# A nanobody against a catechol 2,3-dioxygenase-like enzyme

The binder covers a helix and the following loop on a catechol 2,3-dioxygenase-like lactoylglutathione lyase family enzyme from Litorimonas taeanensis. The helix mixes charged and nonpolar side chains, while the loop begins nonpolar and turns polar. However believable they seem, all structures and binding effects here are computed, not measured.

Target sequence: MQMATLEHLNISVQNPKATAEMLGRIFGWEIRWQGPSLNKGYTVHVGAADSYLALYSVGKLENSDIKRFQKKGGLNHIGIVVDDMESVEARVIAEGFVPRSHADYEPGRRFYFFDKDAVEYEVVSYIAASPSMTPSMTPSKAWAGREDDAKGFKRVFGRMCETLSLLK

Starting nanobody: QVQLVESGGGLVQAGGSLRLSCTASGRTLDDFIVAWFRQAPGKEREFLATVRWRSGFTYYMDSVKGRFTISRDKGKNTVYLQMDSLKPEDTAVYYCTAYDTKKVGSHYWGQGTQVTVSS

Predicted complex (target, then binder):
Amino acid sequence: MQMATLEHLNISVQNPKATAEMLGRIFGWEIRWQGPSLNKGYTVHVGAADSYLALYSVGKLENSDIKRFQKKGGLNHIGIVVDDMESVEARVIAEGFVPRSHADYEPGRRFYFFDKDAVEYEVVSYIAASPSMTPSMTPSKAWAGREDDAKGFKRVFGRMCETLSLLK
Amino acid sequence: QVQLVESGGGLVQAGGSLRLSCTASGRTLDDFIVAWFRQAPGKEREFLATVRWRSGFTYYMDSVKGRFTISRDKGKNTVYLQMDSLKPEDTAVYYCTAYDTKKVGSHYWGQGTQVTVSS
């Protein structure tokens, strides 16, 4: 039986074309489709072959509520797997964003950034930066059971605490 | 915790060269990424180049690739921006920035150094 996969998220942003171009510069994503949308809005689909973000705008939007992390159904962050984290991080900086909350634990390495619409991205890589830096370590190619879940929970919890401290 | 001081700016003729320096004090930059930005009057701040301190990995804005070179000297806790083939459009205040990869929300800016390129 083929398992279901996450194909896309739909999020509201002020300028769908500008956000799509920024994501293209950072992640190498391409616009898959764009056009007029519901309520006289505009939508851009940007992503890779099997998944994408649907970026939607209906004119002037309200700024994000800083308490969204405390609201049911709120989006905390979008995780994106990359192979070359150093290159992606440099491109994030080039866009004028601030990489933050760096963590290196099994599995993988990661950092986070906010875009101009306050959408938060988690950039994660499961590829070791250099075998010569830690020759006794091997990058994991697959997630393992409950241990990986526990590590993921600690990361999410710690990340949320850091985010909340910034809101003050 | 970290202070960044830019130097080496000044007046130069088009086609000339200039080397900017950014010296850090307070801490070594071992786990930092250092970047150069510039801002011309009436324009938004513009990214130029970055170097990851520990690895030496560099990345450049396309418009300056081939003309500008970022480098670091670990012994002097200093990052350089070598600027060649300067154009009047390169006139701006140049800023050094440093991003701490080990500490949440920590990044630092220098006060800037003026570069003026005359025709």
């Amino acid at each position: 039986m083929q398992m279901a996969t996450l194909e896309h998220l739909n999020i509201s942003v002020q300028n769908p074309k500008a956000t799509a171009e920024m994501l293209g510069r950072i992640f190498g994503w391409e616009i898959r489709w764009q056009g007029p949308s519901l309520n006289k809005g505009y939508t851009v689909h940007v992503g890779a072959a099997d998944s994408y973000l649907a970026l939607y705008s209906v004119g002037k939007l309200e700024n994000s509520d800083i308490k969204r992390f405390q609201k049911k159904g709120g989006l905390n962050h979008i995780g994106i797997v990359v192979d070359d984290m150093e290159s992606v991080e440099a491109r994030v900086i080039a866009e004028g964003f601030v990489p933050r909350s760096h963590a290196d634990y099994e599995p993988g390495r990661r950092f986070y950034f906010f875009d101009k619409d306050a959408v938060e991205y988690e950039v994660v890589s499961y590829i070791a930066a250099s075998p010569s830096m830690t020759p006794s370590m091997t990058p994991s190619k697959a997630w393992a059971g409950r241990e990986d879940d526990a590590k993921g929970f600690k990361r999410v919890f710690g990340r949320m605490c850091e985010t909340l401290s910034l809101l003050k | 915790q970290v202070q960044l001081v830019e130097s080496g700016g000044g007046l130069v003729q088009a086609g000339g060269s200039l080397r900017l320096s950014c010296t850090a004090s307070g801490r070594t930059l071992d786990d930092f990424i250092v970047a150069w930005f510039r801002q011309a009057p009436g324009k938004e701040r513009e990214f130029l180049a970055t170097v990851r301190w520990r690895s030496g990995f560099t990345y450049y804005m396309d418009s300056v690739k081939g003309r500008f070179t970022i480098s670091r000297d670990k012994g002097k806790n200093t990052v350089y921006l070598q600027m060649d083939s300067l154009k009047p459009e390169d006139t701006a205040v140049y800023y050094c920035t440093a991003y701490d990869t080990k500490k949440v929300g920590s990044h630092y800016w220098g006060q800037g150094t003026q570069v003026t390129v005359s025709s």

Numbering runs sequentially along each chain, not by an antibody scheme. Every mutation is in the binder, and each mutant is compared with the working design, the best so far.

## The face over the helix and early loop

Q: What does I33Y+F57R do in CDR1 and CDR2?

A: It is computed to be strongly unfavorable. I33 rests against target E89 and I93, and F57 against target E86 and S87. Arginine might seem suited to a nearby glutamate, but the mutant has no reliable pose, and neither mutation can be blamed alone.

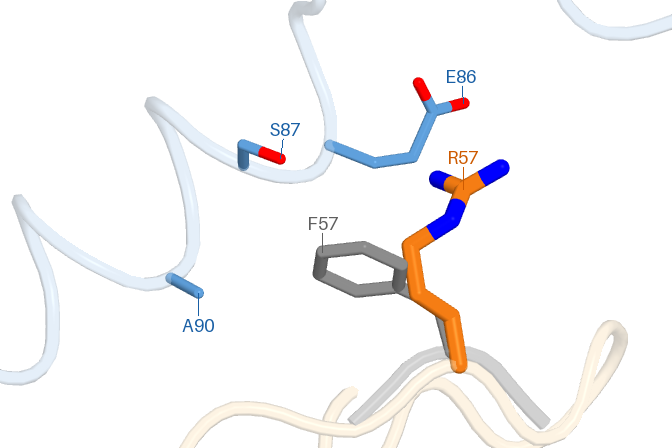
F57R overlaid on the earlier pose near target E86, S87 and A90, with the old side chain gray, the new orange and target residues blue. Each close-up shows one of several predicted models, with close polar atoms joined by dashes; the text counts only contacts that most of the models share.

Q: How does T50I fare in CDR2?

A: It is inferior by the score. T50 touches target A90, whereas the mutant cannot be placed with confidence. Isoleucine is larger and lacks the hydroxyl, so space may be tight here.

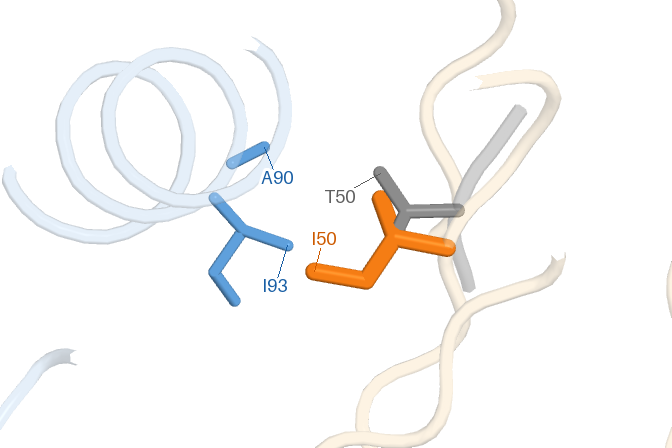
T50I beside target A90 and I93.

Q: What about Y99M in CDR3?

A: This is computed to be unfavorable. Y99 lies against target I93, V98 and P99, and with methionine the pose becomes uncertain. A broad ring probably covers this nonpolar patch better than a flexible chain.

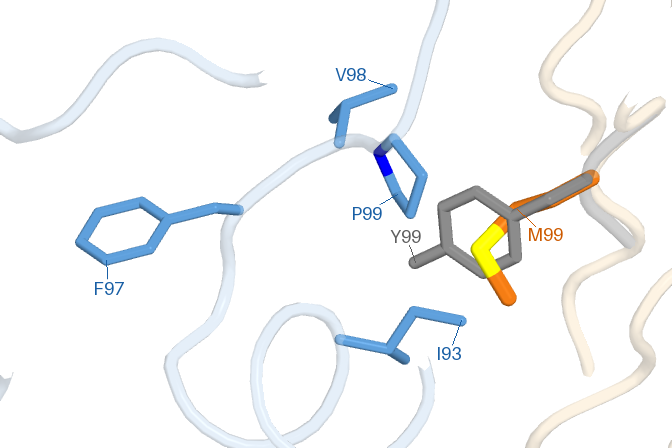
Y99M on the earlier pose, with target I93, F97, V98 and P99.

Q: What comes of I33F+F57G?

A: By the score, it is far inferior, and no dependable pose emerges. Phenylalanine adds bulk where I33 meets target E89 and I93, while glycine removes the ring covering target E86 and S87. Either could be costly.

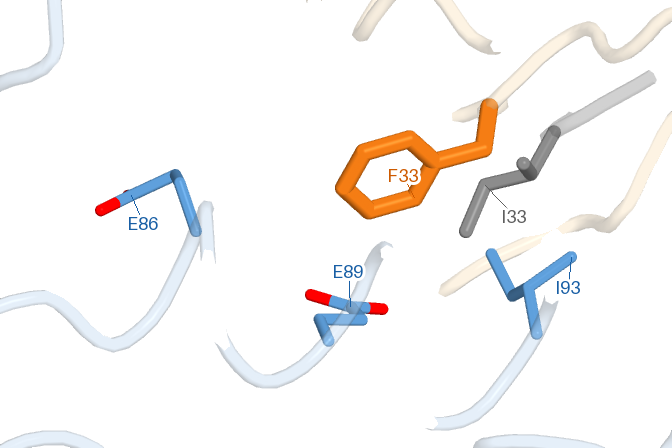
I33F near target E86, E89 and I93.

Q: How does Y59H do in CDR2?

A: It is computed to be very unfavorable. Y59 leans on target A90 and R91, but the histidine mutant finds no convincing placement. The smaller, more polar ring may cover this part of the helix poorly.

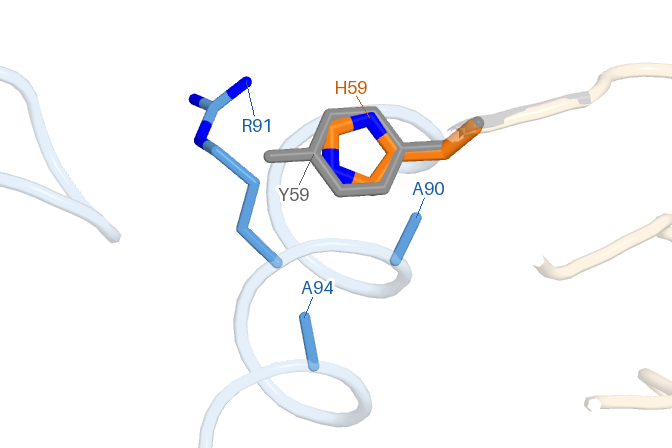
Y59H on the earlier pose, near target A90, R91 and A94.

Q: What follows from R52S+F57H?

A: The pair is far inferior by the score, with an unresolved pose. R52 touches target E86 and forms a salt bridge with target E89, which short, neutral serine cannot reproduce. Histidine also puts a more polar ring by target E86 and S87, so the cause may be shared.

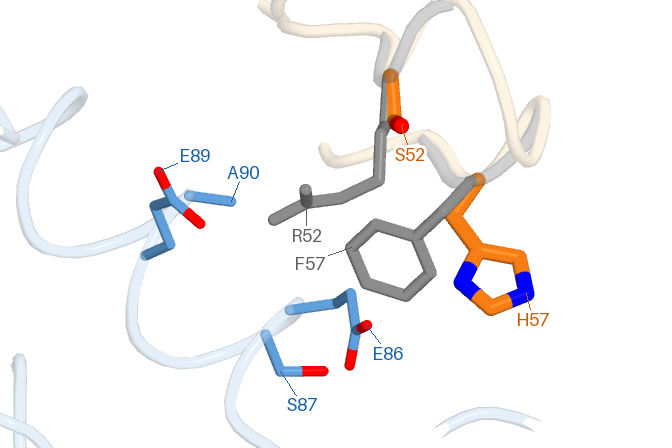
R52S+F57H on the earlier pose, with target E86, S87, E89 and A90.

Q: And T50Y+R52Y?

A: This is computed to be highly unfavorable, and the placement is unreliable. One tyrosine may crowd target A90, where T50 sits, while the other removes the charge that pairs with target E89.

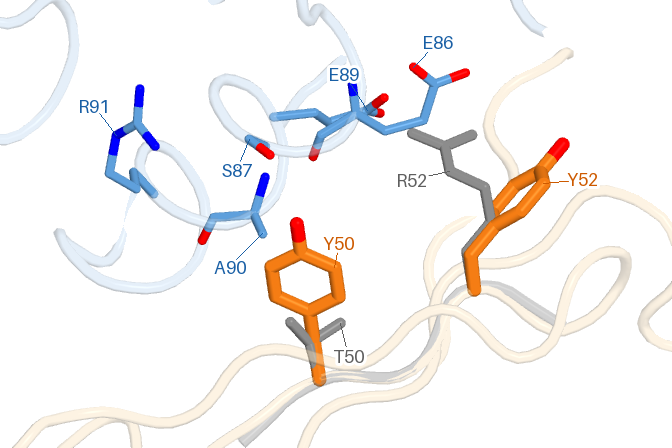
T50Y+R52Y on the earlier pose, with target E86, S87, E89, A90 and R91.

Q: What happens with R52K+T101A, in CDR2 and CDR3?

A: The mutant is much inferior by the score and has no trustworthy pose. Lysine keeps the charge facing target E89 but lacks arginine's forked hydrogen-bonding tip. Alanine shortens the side chain touching target H102, so lysine is not tested alone.

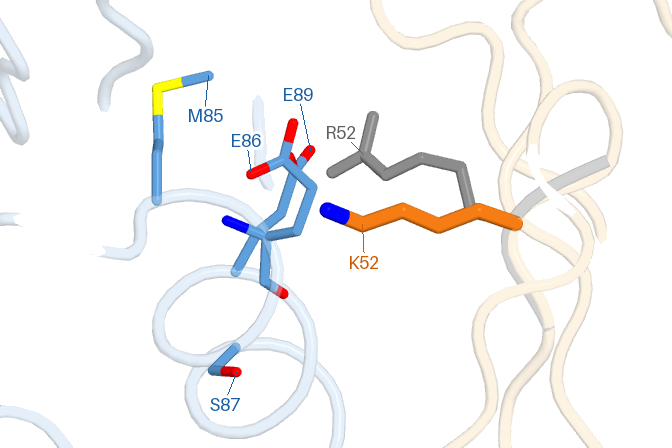
R52K on the earlier pose, near target M85, E86, S87 and E89.

Q: Where does T50W lead?

A: It is computed to be strongly unfavorable, leaving the pose in doubt. All three replacements tried here are larger than threonine, consistent with little room over target A90.

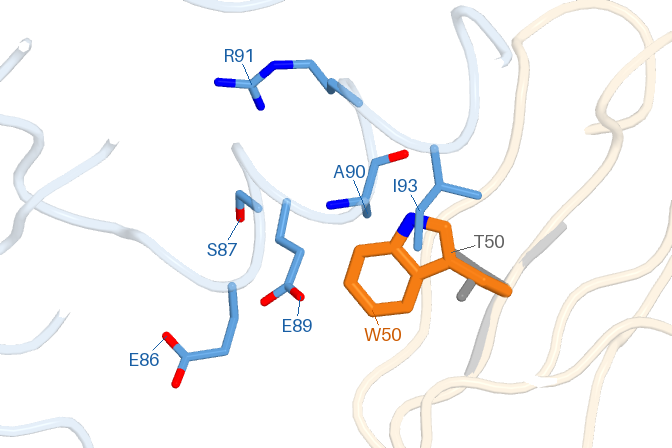
T50W on the earlier pose, with target E86, S87, E89, A90, R91 and I93.

Q: What is the effect of F57L+Y99T?

A: By the score, it is greatly inferior, with no credible pose. Two rings go at once, one from target E86 and S87, the other from target I93, V98 and P99. The smaller replacements probably cover less surface.

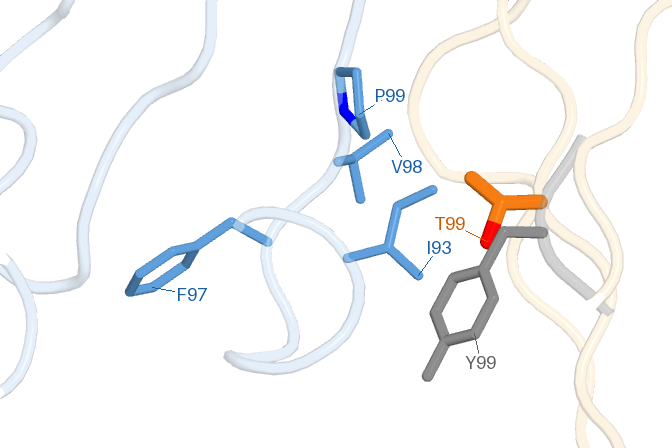
Y99T near target I93, F97, V98 and P99.

Q: How does I33V+Y99V compare?

A: It is computed to be very unfavorable, and the binder's position is unclear. Both original residues touch target I93. Valines are nonpolar but shorter, so they may fall short of it.

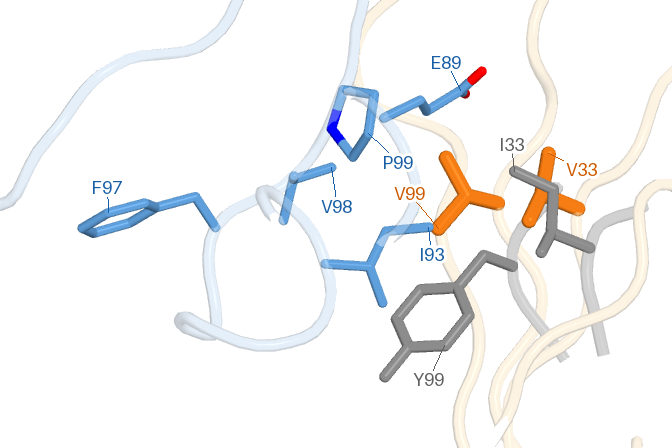
I33V+Y99V with target E89, I93, F97, V98 and P99.

Q: What does Y59R+Y99R bring?

A: It is far inferior by the score and yields no settled pose. One positive charge replaces the ring beside target R91, inviting repulsion, and another the ring on the nonpolar patch around target V98. The starting sequence remains the working design.

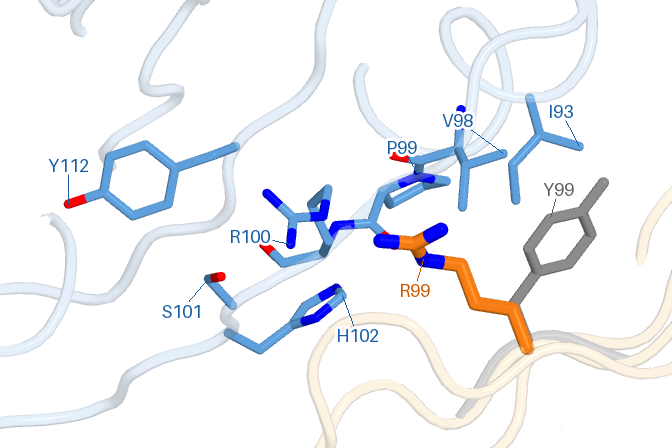
Y99R on the earlier pose, with target I93, V98, P99, R100, S101, H102 and Y112.

## CDR3 at the polar end of the loop

Q: What does T101I+K103G do in CDR3?

A: It is computed to be strongly favorable and becomes the working design. I101 touches target H102, as threonine does. K103 has no lasting target contact, and G103 only grazes target S101 and H102. These contacts explain little. Glycine might let CDR3 settle differently, but neither mutation is isolated.

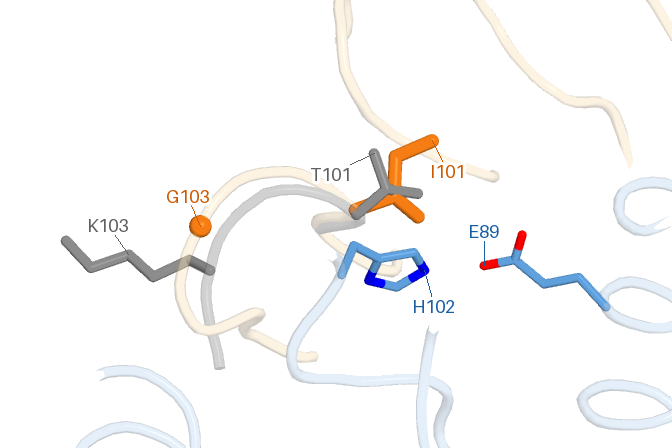
T101I+K103G near target E89 and H102, with the old binder laid onto the new pose.

Q: How does V104D fare next door?

A: It is superior by the score and is carried forward. V104 makes a backbone-to-backbone hydrogen bond with target S101. D104 also hydrogen-bonds to that serine, and binder I101 gains a backbone hydrogen bond to target H102. A small acidic side chain plausibly suits this polar stretch, which includes target R100.

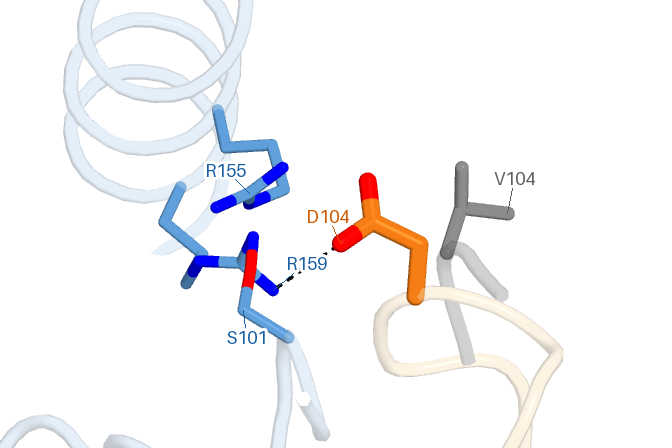
V104D near target S101, R155 and R159, with the old binder laid onto the new pose.

## The CDR2 and CDR3 edges

Q: What happens with F57S?

A: The mutation is computed to be unfavorable and is dropped. F57 covers target E86 and S87, whereas serine holds no lasting contact and the binder shifts. This single change suggests that the ring helps seat CDR2 on the helix.

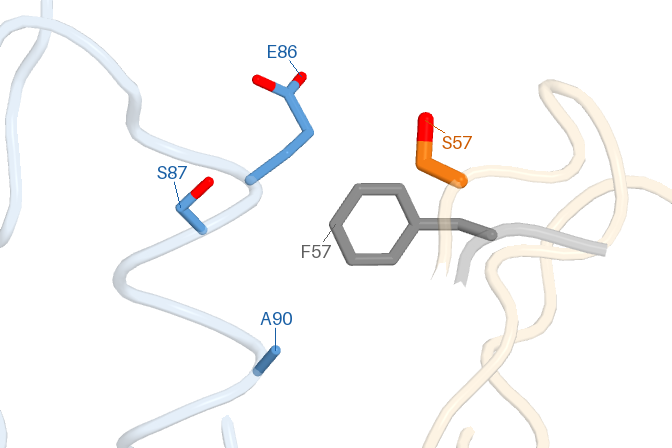
F57S beside target E86, S87 and A90.

Q: What about W53M+I101T, in CDR2 and CDR3?

A: Superior by the score, this mutant becomes the working design. Neither tryptophan nor methionine at 53 touches the target consistently. The restored T101 keeps both the packing and the backbone hydrogen bond with target H102. The contacts do not explain the gain, though isoleucine is evidently not essential.

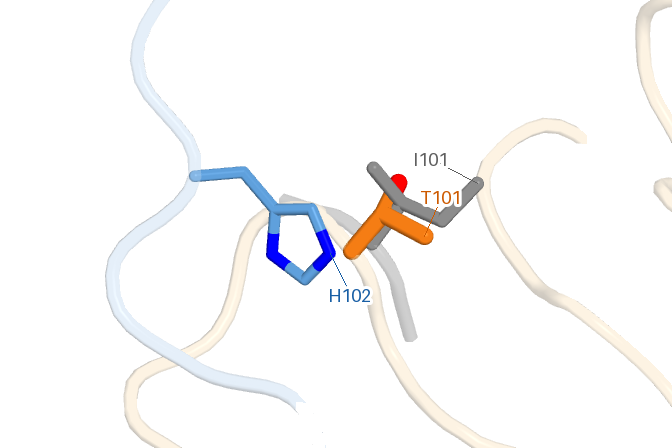
I101T beside target H102.

Q: What results from T101S+D104Q?

A: It is computed to be unfavorable and is not kept. S101 of the binder retains the backbone hydrogen bond to target H102 but loses the packing, perhaps for want of threonine's methyl. In the working design, D104 forms a salt bridge with target R100. Neutral glutamine loses this, although it still hydrogen-bonds to target S101 and adds packing and a backbone hydrogen bond with target R155. The new contacts apparently do not offset the losses.

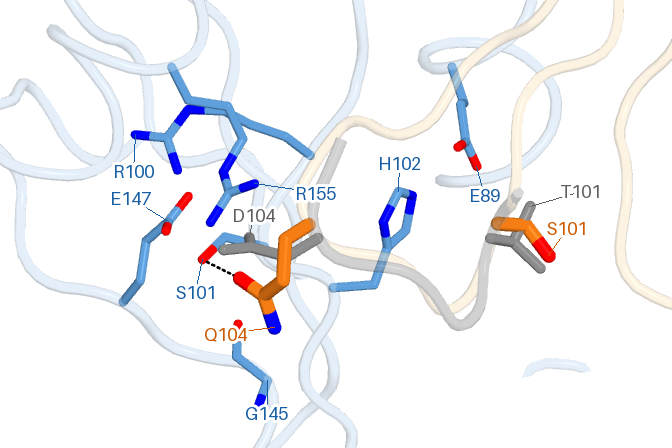
T101S+D104Q with target E89, R100, S101, H102, G145, E147 and R155, the old binder laid onto the new pose.

## The whole interface

The best design carries W53M+K103G+V104D. It is far superior to the start by the score, and its interface is predicted with confidence.

Final nanobody: QVQLVESGGGLVQAGGSLRLSCTASGRTLDDFIVAWFRQAPGKEREFLATVRMRSGFTYYMDSVKGRFTISRDKGKNTVYLQMDSLKPEDTAVYYCTAYDTKGDGSHYWGQGTQVTVSS

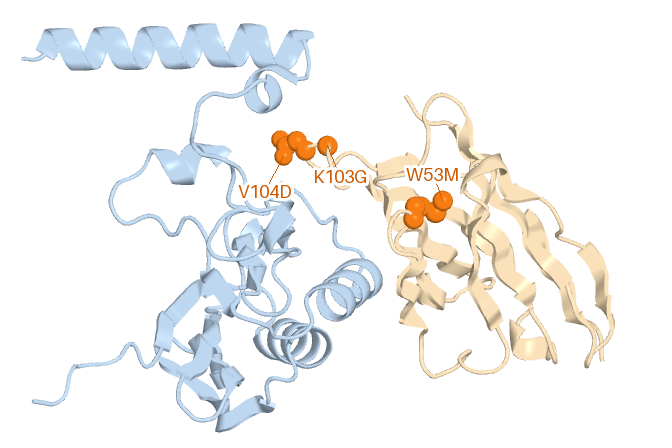
The final complex, with the target pale blue, the binder pale orange and side chains that differ from the start as orange spheres.

## What this target wants

The predictions favor nonpolar cover around target I93, supplied by binder I33, Y99 and framework residues F37 and F47. Y99 extends onto target V98 and P99, with binder H107 also touching V98. Along the helix, they favor aromatic rings at binder 57 and 59, a small residue at 50, and R52 paired with target E89, although R52 and I33 are only ever changed alongside other residues.

At the polar end of the loop, they favor aspartate at binder 104, facing target R100 and S101, and threonine or isoleucine at 101, against target H102. Binder G103 and M53 accompany predicted gains without individual proof.

The predictions argue against enlarging binder position 50, replacing the rings at 57, 59 or 99 with the residues tried, and giving up the charge at 104 together with the packing at 101.